Client: My target is a CoA-binding domain-containing protein from Erysipelotrichales: MNPKDILNKYYHFAVIGVSPNKEKFGYKIYQRLKERGYDTYGVSPLYDKVDNNLLYSSLEEIENPIDVVVFVTKKEHAYDYVDEMTGLGIHYAWMQPHTYDNELLEYMKSVGITPILACILVETS

The starting minibinder is: MSPEEREEYLKFREELRKLGFPPSLARYMFEGIISPEEYRERALRFRLRTREGMTDEEIDAELN

Folding the sequences together gives this model.
């Protein structure tokens, strides 16, 4: 399934790696998804708010359904989020540039998660 | 991460899980980026905001 198909079919997104720093992609991607009308939940281990929107500390704490998890983190931190996704039954991981290597992608596929390799900012420009 | 450090990490993550912490937070706690106490306070504040509708000022006064 190509990136545009995902964005046309699904509406409930979690963004991993949200930052209040407007220069960071975690901020830009979170805000872009909200601007385009997606139901968007931000996740950060460090920050509790961005522009007066509450952030979640983990995927498990989001009580709403999630269709797609967007990764804006280091690949080393992705594995434990992938494990949370499997426990929650979430099957799509949108991988921003520079967030993955082949080992991580093979791990995702091995646990039933489909990686989408694209940039939210490009696909929603 | 060495094999020995990885074994230490997996034991650490398992212990945090037994205490009710989400798996995704274990790496951050292992690296010293956040503490379990910081997480528990944040989780409490989050519940007060979302379940009780409290403002930050009200929460600060309550938890003083």
């Amino acid at each position: 399934m190509n990136p545009k198909d995902i964005l046309n079919k699904y509406y409930h997104f979690a963004v991993i790696g949200v930052s209040p720093n407007k220069e960071k992609f975690g901020y830009k991607i979170y805000q872009r998804l909200k601007e385009r009308g997606y139901d968007t939940y931000g996740v950060s281990p460090l920050y509790d708010k961005v522009d007066n929107n509450l952030l979640y500390s983990s995927l498990e704490e989001i009580e709403n359904p999630i269709d797609v998890v967007v990764f804006v983190t280091k690949k080393e931190h992705a594995y434990d989020y992938v494990d949370e996704m499997t426990g929650l039954g979430i099957h799509y991981a949108w991988m921003q540039p520079h967030t993955y290597d082949n080992e991580l992608l093979e791990y995702m596929k091995s646990v039933g998660i489909t990686p989408i390799l694209a940039c939210i900012l490009v696909e929603t420009s | 991460m060495s094999p020995e450090e990885r074994e230490e990490y997996l034991k650490f993550r398992e212990e945090l899980r037994k205490l009710g912490f989400p798996p995704s937070l274990a790496r951050y706690m292992f690296e010293g980026i956040i503490s379990p106490e910081e997480y528990r306070e944040r989780a409490l504040r989050f519940r007060l905001r979302t379940r009780e509708g409290m403002t930050d000022e009200e929460i600060d006064a309550e938890l003083n």

How does it sit?

Consultant: All the structures and outcomes here are computed predictions, with no experiment behind them. The binder's first helix offers Tyr9, Arg13 and Arg17 to acidic target residues. Its second lies against the target's Pro45, His77, Tyr81 and Glu84. From the third, Arg42 hydrogen-bonds to a target loop's backbone, while Phe46 rests on the target's Leu54 and Tyr56. This is our baseline until a better design replaces it.

Client: What about alanine in place of Pro23 and lysine in place of Phe46?

Consultant: The pair is predicted to impair binding severely. The binder's Pro23 meets the target's Glu84, and Phe46 covers a hydrophobic patch that probably suits a charged lysine poorly. The variant has no reliable placement, so its contacts are unknown.

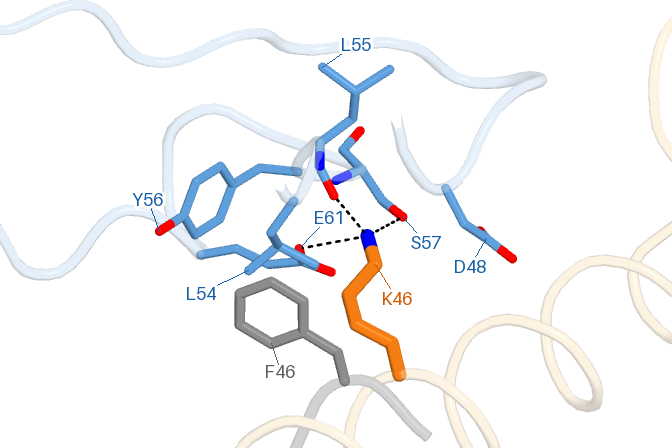
Lysine in place of Phe46 near target Leu54 and Tyr56, with the old side chain gray, the new one orange and target residues blue. The close-ups each come from a single predicted structure, whose polar contacts are dashed; a bond that most other predictions lack is treated as absent in the text.

Client: And glutamate in place of Pro23, again with lysine in place of Phe46?

Consultant: This too is predicted to impair binding greatly, leaving the binder's position uncertain. Glutamate could repel the target's Glu84. The shared lysine is a suspect, though neither round isolates it.

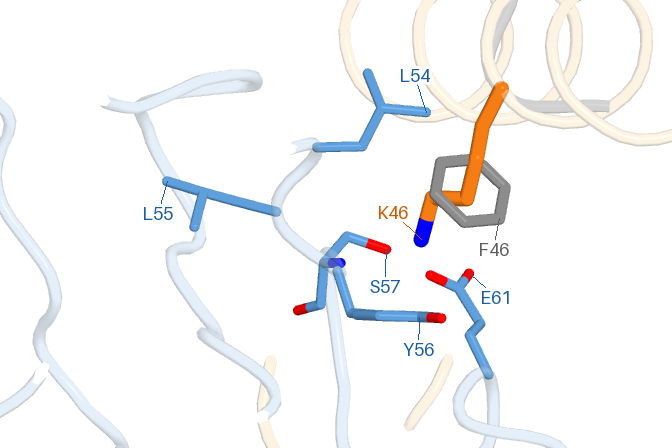
Lysine in place of Phe46, overlaid on the baseline pose beside target Leu54 and Tyr56.

Client: How about arginine in place of Tyr9 and tyrosine in place of Ile33?

Consultant: They are predicted to impair binding sharply. In the baseline, Tyr9 hydrogen-bonds to the target's Asp80, and Ile33, in a loop, touches the target's Leu46. The new shapes may fit poorly, but no dependable complex emerges to show how.

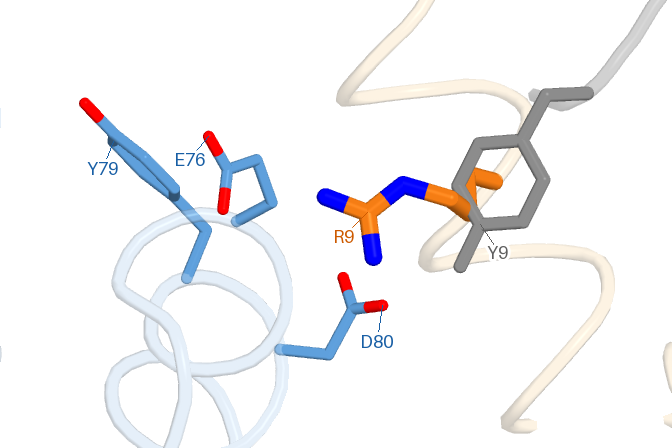
Arginine in place of Tyr9, overlaid on the baseline pose near target Glu76, Tyr79 and Asp80.

Client: What of arginine in place of Lys18, lysine in place of Pro23 and methionine in place of Leu25?

Consultant: These swaps are predicted to improve binding, and all three enter the baseline. Lys23 lies against the target's Asp83 and Glu84 and makes a backbone hydrogen bond to the latter, plausibly using the amide hydrogen that proline lacks. Met25 keeps the contact with target Pro45 and adds Ser57. Position 18 has no lasting contact either way, and the binder's Arg27 loses its bond to target Glu76. No single swap can take the credit.

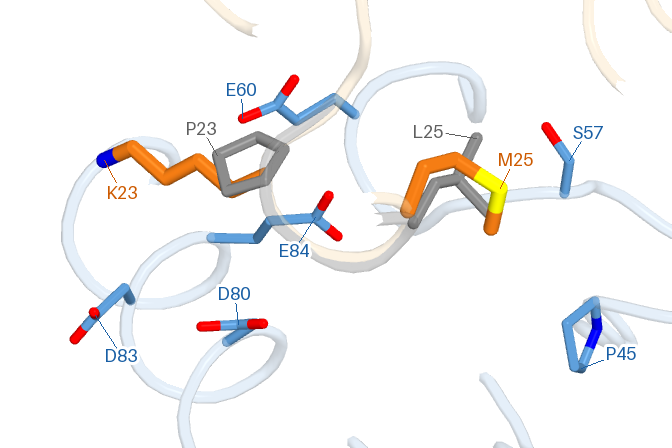
Lysine in place of Pro23 and methionine in place of Leu25, with target Pro45, Ser57, Asp83 and Glu84.

Client: Next, tryptophan in place of Ser24, asparagine in place of Arg27 and phenylalanine in place of Ile34?

Consultant: That combination is predicted to impair binding heavily, and it yields no trustworthy pose. Little Ser24 sits against the target's Tyr81 and bonds to Glu84, so tryptophan may be too bulky. Also at risk are Arg27's contact with target His77 and Ile34's with target Leu46.

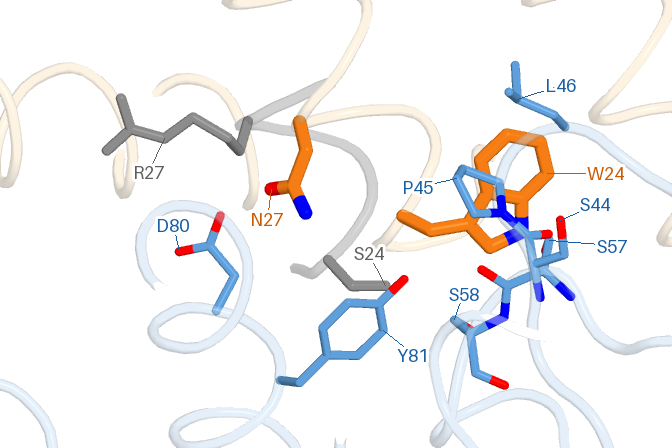
Tryptophan in place of Ser24 and asparagine in place of Arg27, overlaid on the baseline pose near target Asp80 and Tyr81.

Client: What happens with arginine in place of Pro22, methionine in place of Arg27 and histidine in place of Glu31?

Consultant: Binding is predicted to be badly impaired. Pro22 normally rests on the target's Ser58, while Arg27 and Glu31 both engage its His77. Changing both histidine partners may be costly, although the new arrangement is too uncertain to read.

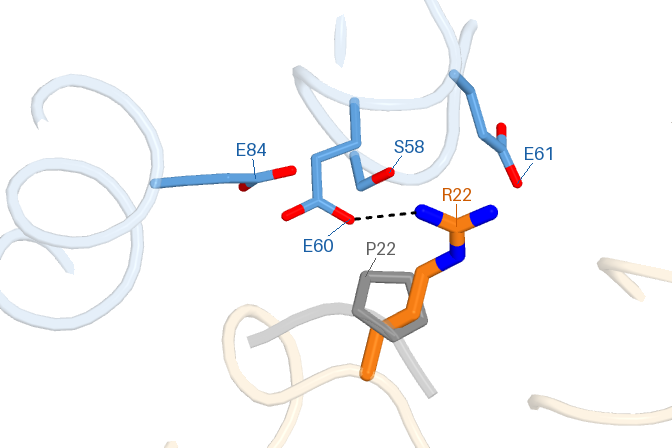
Arginine in place of Pro22, with target Ser58, Glu60, Glu61 and Glu84.

Client: And asparagine in place of Arg17, serine in place of Pro22 and tyrosine in place of Ile33?

Consultant: Together they are predicted to impair binding greatly. Neutral Asn17 loses the salt bridge to the target's Glu60. Ser22 and Tyr33 only graze the target around Ser58 and Leu46, where their predecessors pack, and Lys23 loses its backbone bond to target Glu84. The losses probably add up.

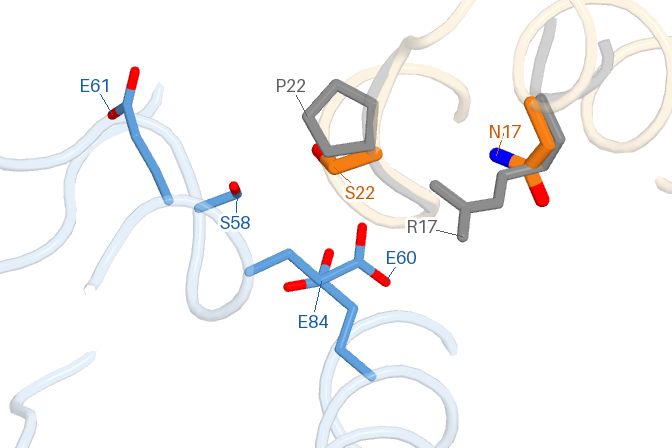
Serine in place of Pro22 and asparagine in place of Arg17, near target Ser58 and Glu60.

Client: What about glycine in place of Arg27, leucine in place of Arg42 and histidine in place of Arg51?

Consultant: This round is predicted to impair binding severely, with no clear docking position. Arg42 bonds to the target backbone at Ser44, Pro45, Tyr47, Leu55 and Tyr56, which leucine's side chain cannot do. Arg51's salt bridge to target Glu63 is also at stake, and glycine may loosen the second helix.

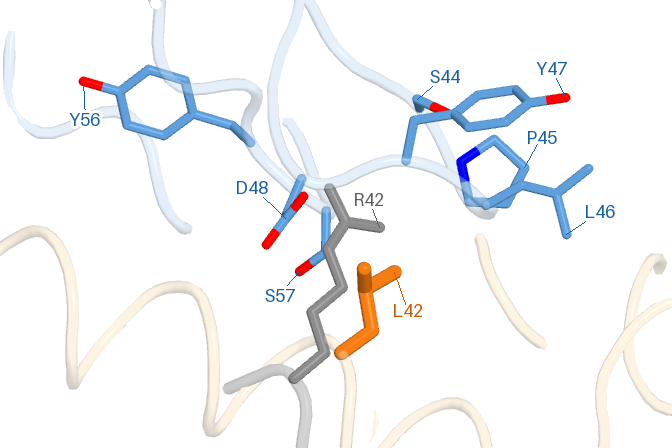
Leucine in place of Arg42, with target Ser44, Pro45, Tyr47 and Tyr56.

Client: How do isoleucine in place of Met29 and arginine in place of Glu41 fare?

Consultant: They are predicted to improve binding, so both join the baseline. Neither position, in the second and third helices respectively, holds a contact with the target before or after, and the binder's Met25 loses touch with target Pro45. The contacts don't explain the gain. A more positive binder might suit this acidic surface, but that is conjecture.

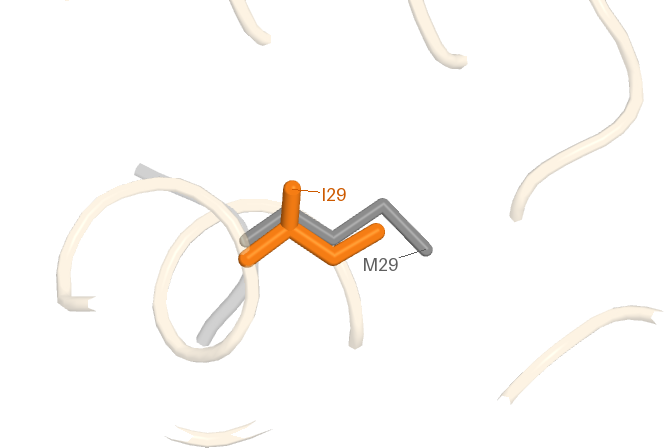
Isoleucine in place of Met29, with no target residue close enough to draw.

Client: Then leucine in place of Met1 and phenylalanine in place of Glu31?

Consultant: Those are predicted to impair binding strongly. Position 1 stays free of the target, while Phe31 gives up glutamate's hydrogen bond and packing with target His77. Lys23 also lets go of target Glu84. The swap at 31 seems the likelier cause.

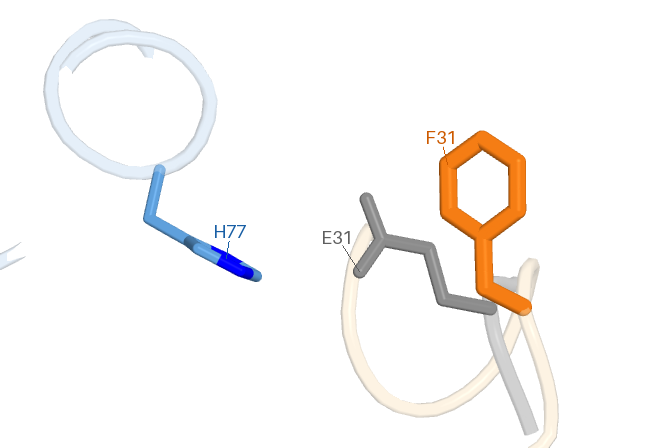
Phenylalanine in place of Glu31, with target His77.

Client: What comes of asparagine in place of Tyr9, asparagine in place of Met25 and leucine in place of Tyr39?

Consultant: The trio is predicted to impair binding by a wide margin. Asn9 still bonds to the target's Asp80, and Asn25 bonds to its Ser57 backbone, but both lose their packing. Leu39, in the third helix, only brushes target Ser57 and lacks tyrosine's bond to Glu61. New contacts elsewhere, including a salt bridge from binder Arg6 to target Asp83, apparently cannot compensate.

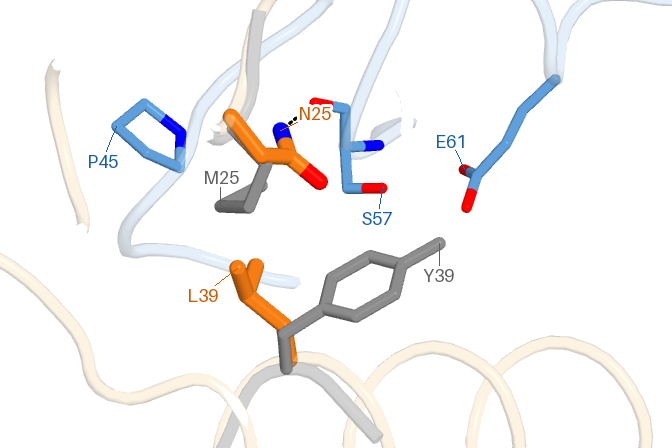
Asparagine in place of Met25 and leucine in place of Tyr39, with target Pro45, Ser57 and Glu61.

Client: And arginine in place of Tyr39 with isoleucine in place of Phe46?

Consultant: Binding is predicted to be greatly impaired, and the binder cannot be placed with confidence. Two rings disappear, one from the target's Ser57 and one from its Leu54 and Tyr56. Isoleucine is still hydrophobic, but may not reproduce phenylalanine's reach.

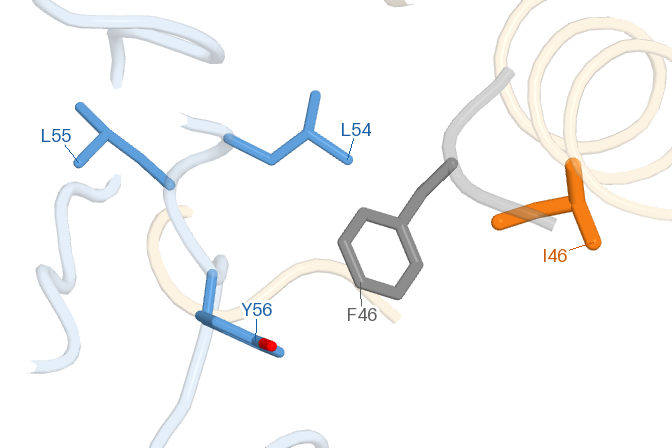
Isoleucine in place of Phe46, overlaid on the baseline pose by target Leu54, Leu55 and Tyr56.

Client: How about methionine in place of Arg42 and aspartate in place of Phe46?

Consultant: These are predicted to impair binding drastically, with no credible complex to inspect. Methionine cannot supply arginine's hydrogen bonds to the target loop, and aspartate would bring charge against the target's Leu54 and Tyr56. Either could be responsible.

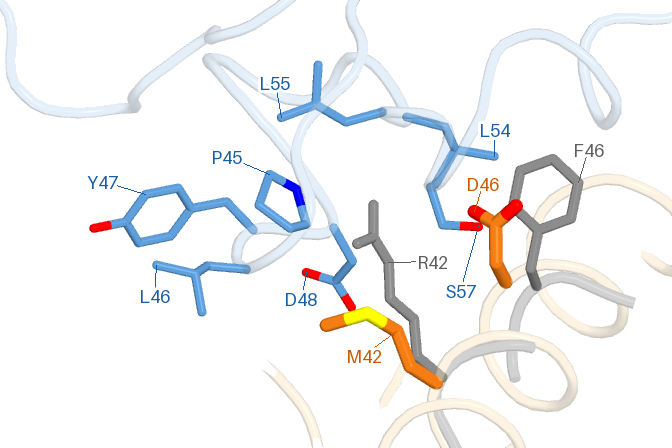
Methionine in place of Arg42 and aspartate in place of Phe46, overlaid on the baseline pose near target Pro45, Tyr47 and Leu54.

Client: What of glutamate in place of Met25 and leucine in place of Glu31?

Consultant: That pairing is predicted to impair binding severely, and its geometry is unresolved. Met25's packing on target Ser57 passes to a negative side chain near an acidic surface, while leucine cannot keep Glu31's hydrogen bond to target His77. Both may contribute.

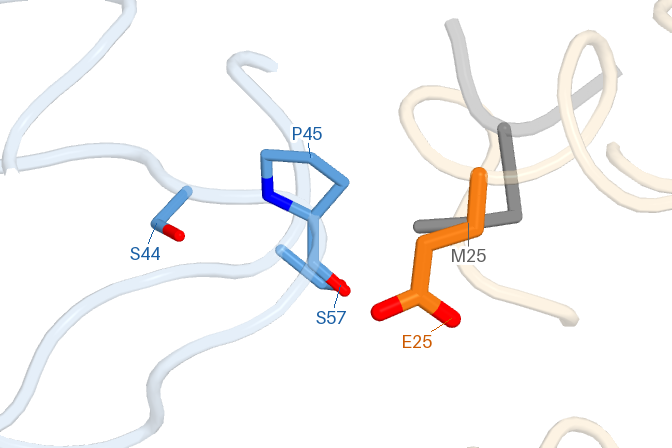
Glutamate in place of Met25, overlaid on the baseline pose near target Ser44, Pro45 and Ser57.

Client: And proline in place of Arg27 with arginine in place of Tyr39?

Consultant: The swaps are predicted to impair binding sharply. Pro27 touches the target's His77 and Asp80, but may distort the second helix, where Lys23 loses hold of target Glu84. Arg39 bonds to target Ser57, forfeiting tyrosine's packing there and its bond to Glu61.

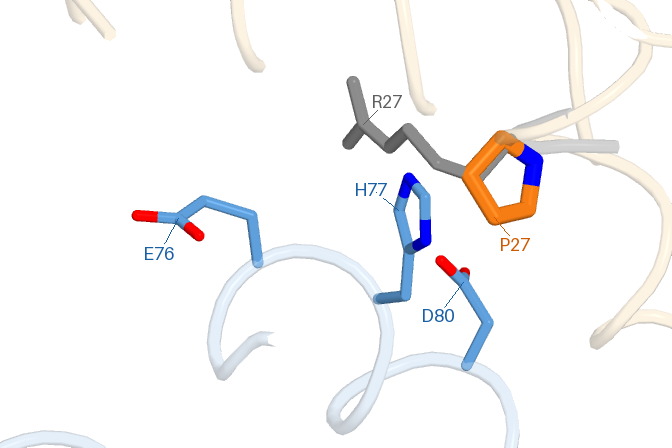
Proline in place of Arg27, with target Glu76, His77 and Asp80.

Client: What about arginine in place of Tyr28 and arginine in place of Tyr39?

Consultant: They are predicted to impair binding greatly, and no convincing pose results. Tyr28 nestles among the target's Pro45, His77 and Tyr81, hydrogen-bonding to the last, while Tyr39 engages its Ser57 and Glu61. Positive charge seems a poor substitute for that fit.

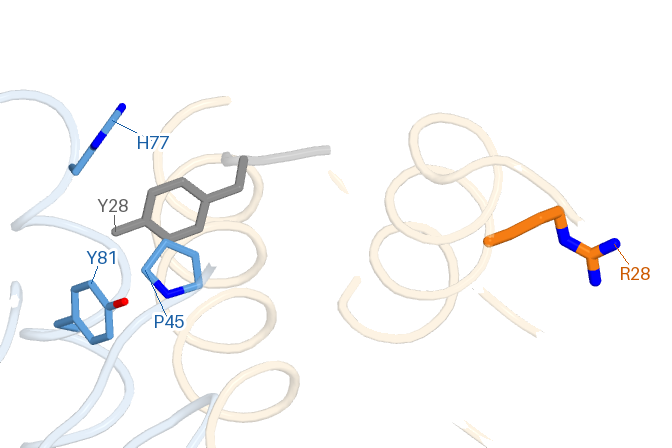
Arginine in place of Tyr28, overlaid on the baseline pose among target Pro45, His77 and Tyr81.

Client: Which design comes out best?

Consultant: The one with arginine in place of Lys18, lysine in place of Pro23, methionine in place of Leu25, isoleucine in place of Met29 and arginine in place of Glu41. Together these are predicted to improve binding greatly over the start, with a confidently modelled interface.

Its sequence is: MSPEEREEYLKFREELRRLGFPKSMARYIFEGIISPEEYRRRALRFRLRTREGMTDEEIDAELN

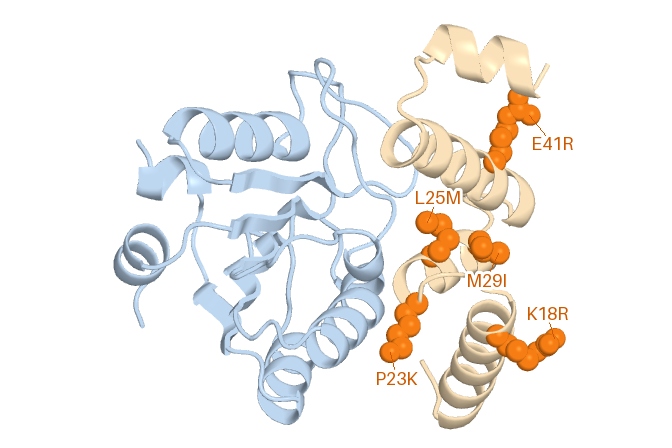
The final complex, with the target pale blue, the binder pale orange and side chains that differ from the start as orange spheres.

Client: So what does this target want from a binder?

Consultant: The predictions favor keeping the binder's Arg42 for the target's loop backbone, and its aromatic Tyr28, Tyr39 and Phe46 for packing. They favor small, polar Ser24 and Lys23 beside target Glu84, Met25 against target Ser57, and a hydrogen-bonding Glu31 for target His77. Around these, binder Tyr9, Arg13, Arg17, Arg49 and Arg51 meet the target's carboxylates.

They argue against trading interface rings for charged or smaller residues, removing interface arginines, adding acids at binder positions 23 or 25, making 31 hydrophobic, or putting glycine or proline at 27. Since every round combines swaps, each single-position preference remains an inference.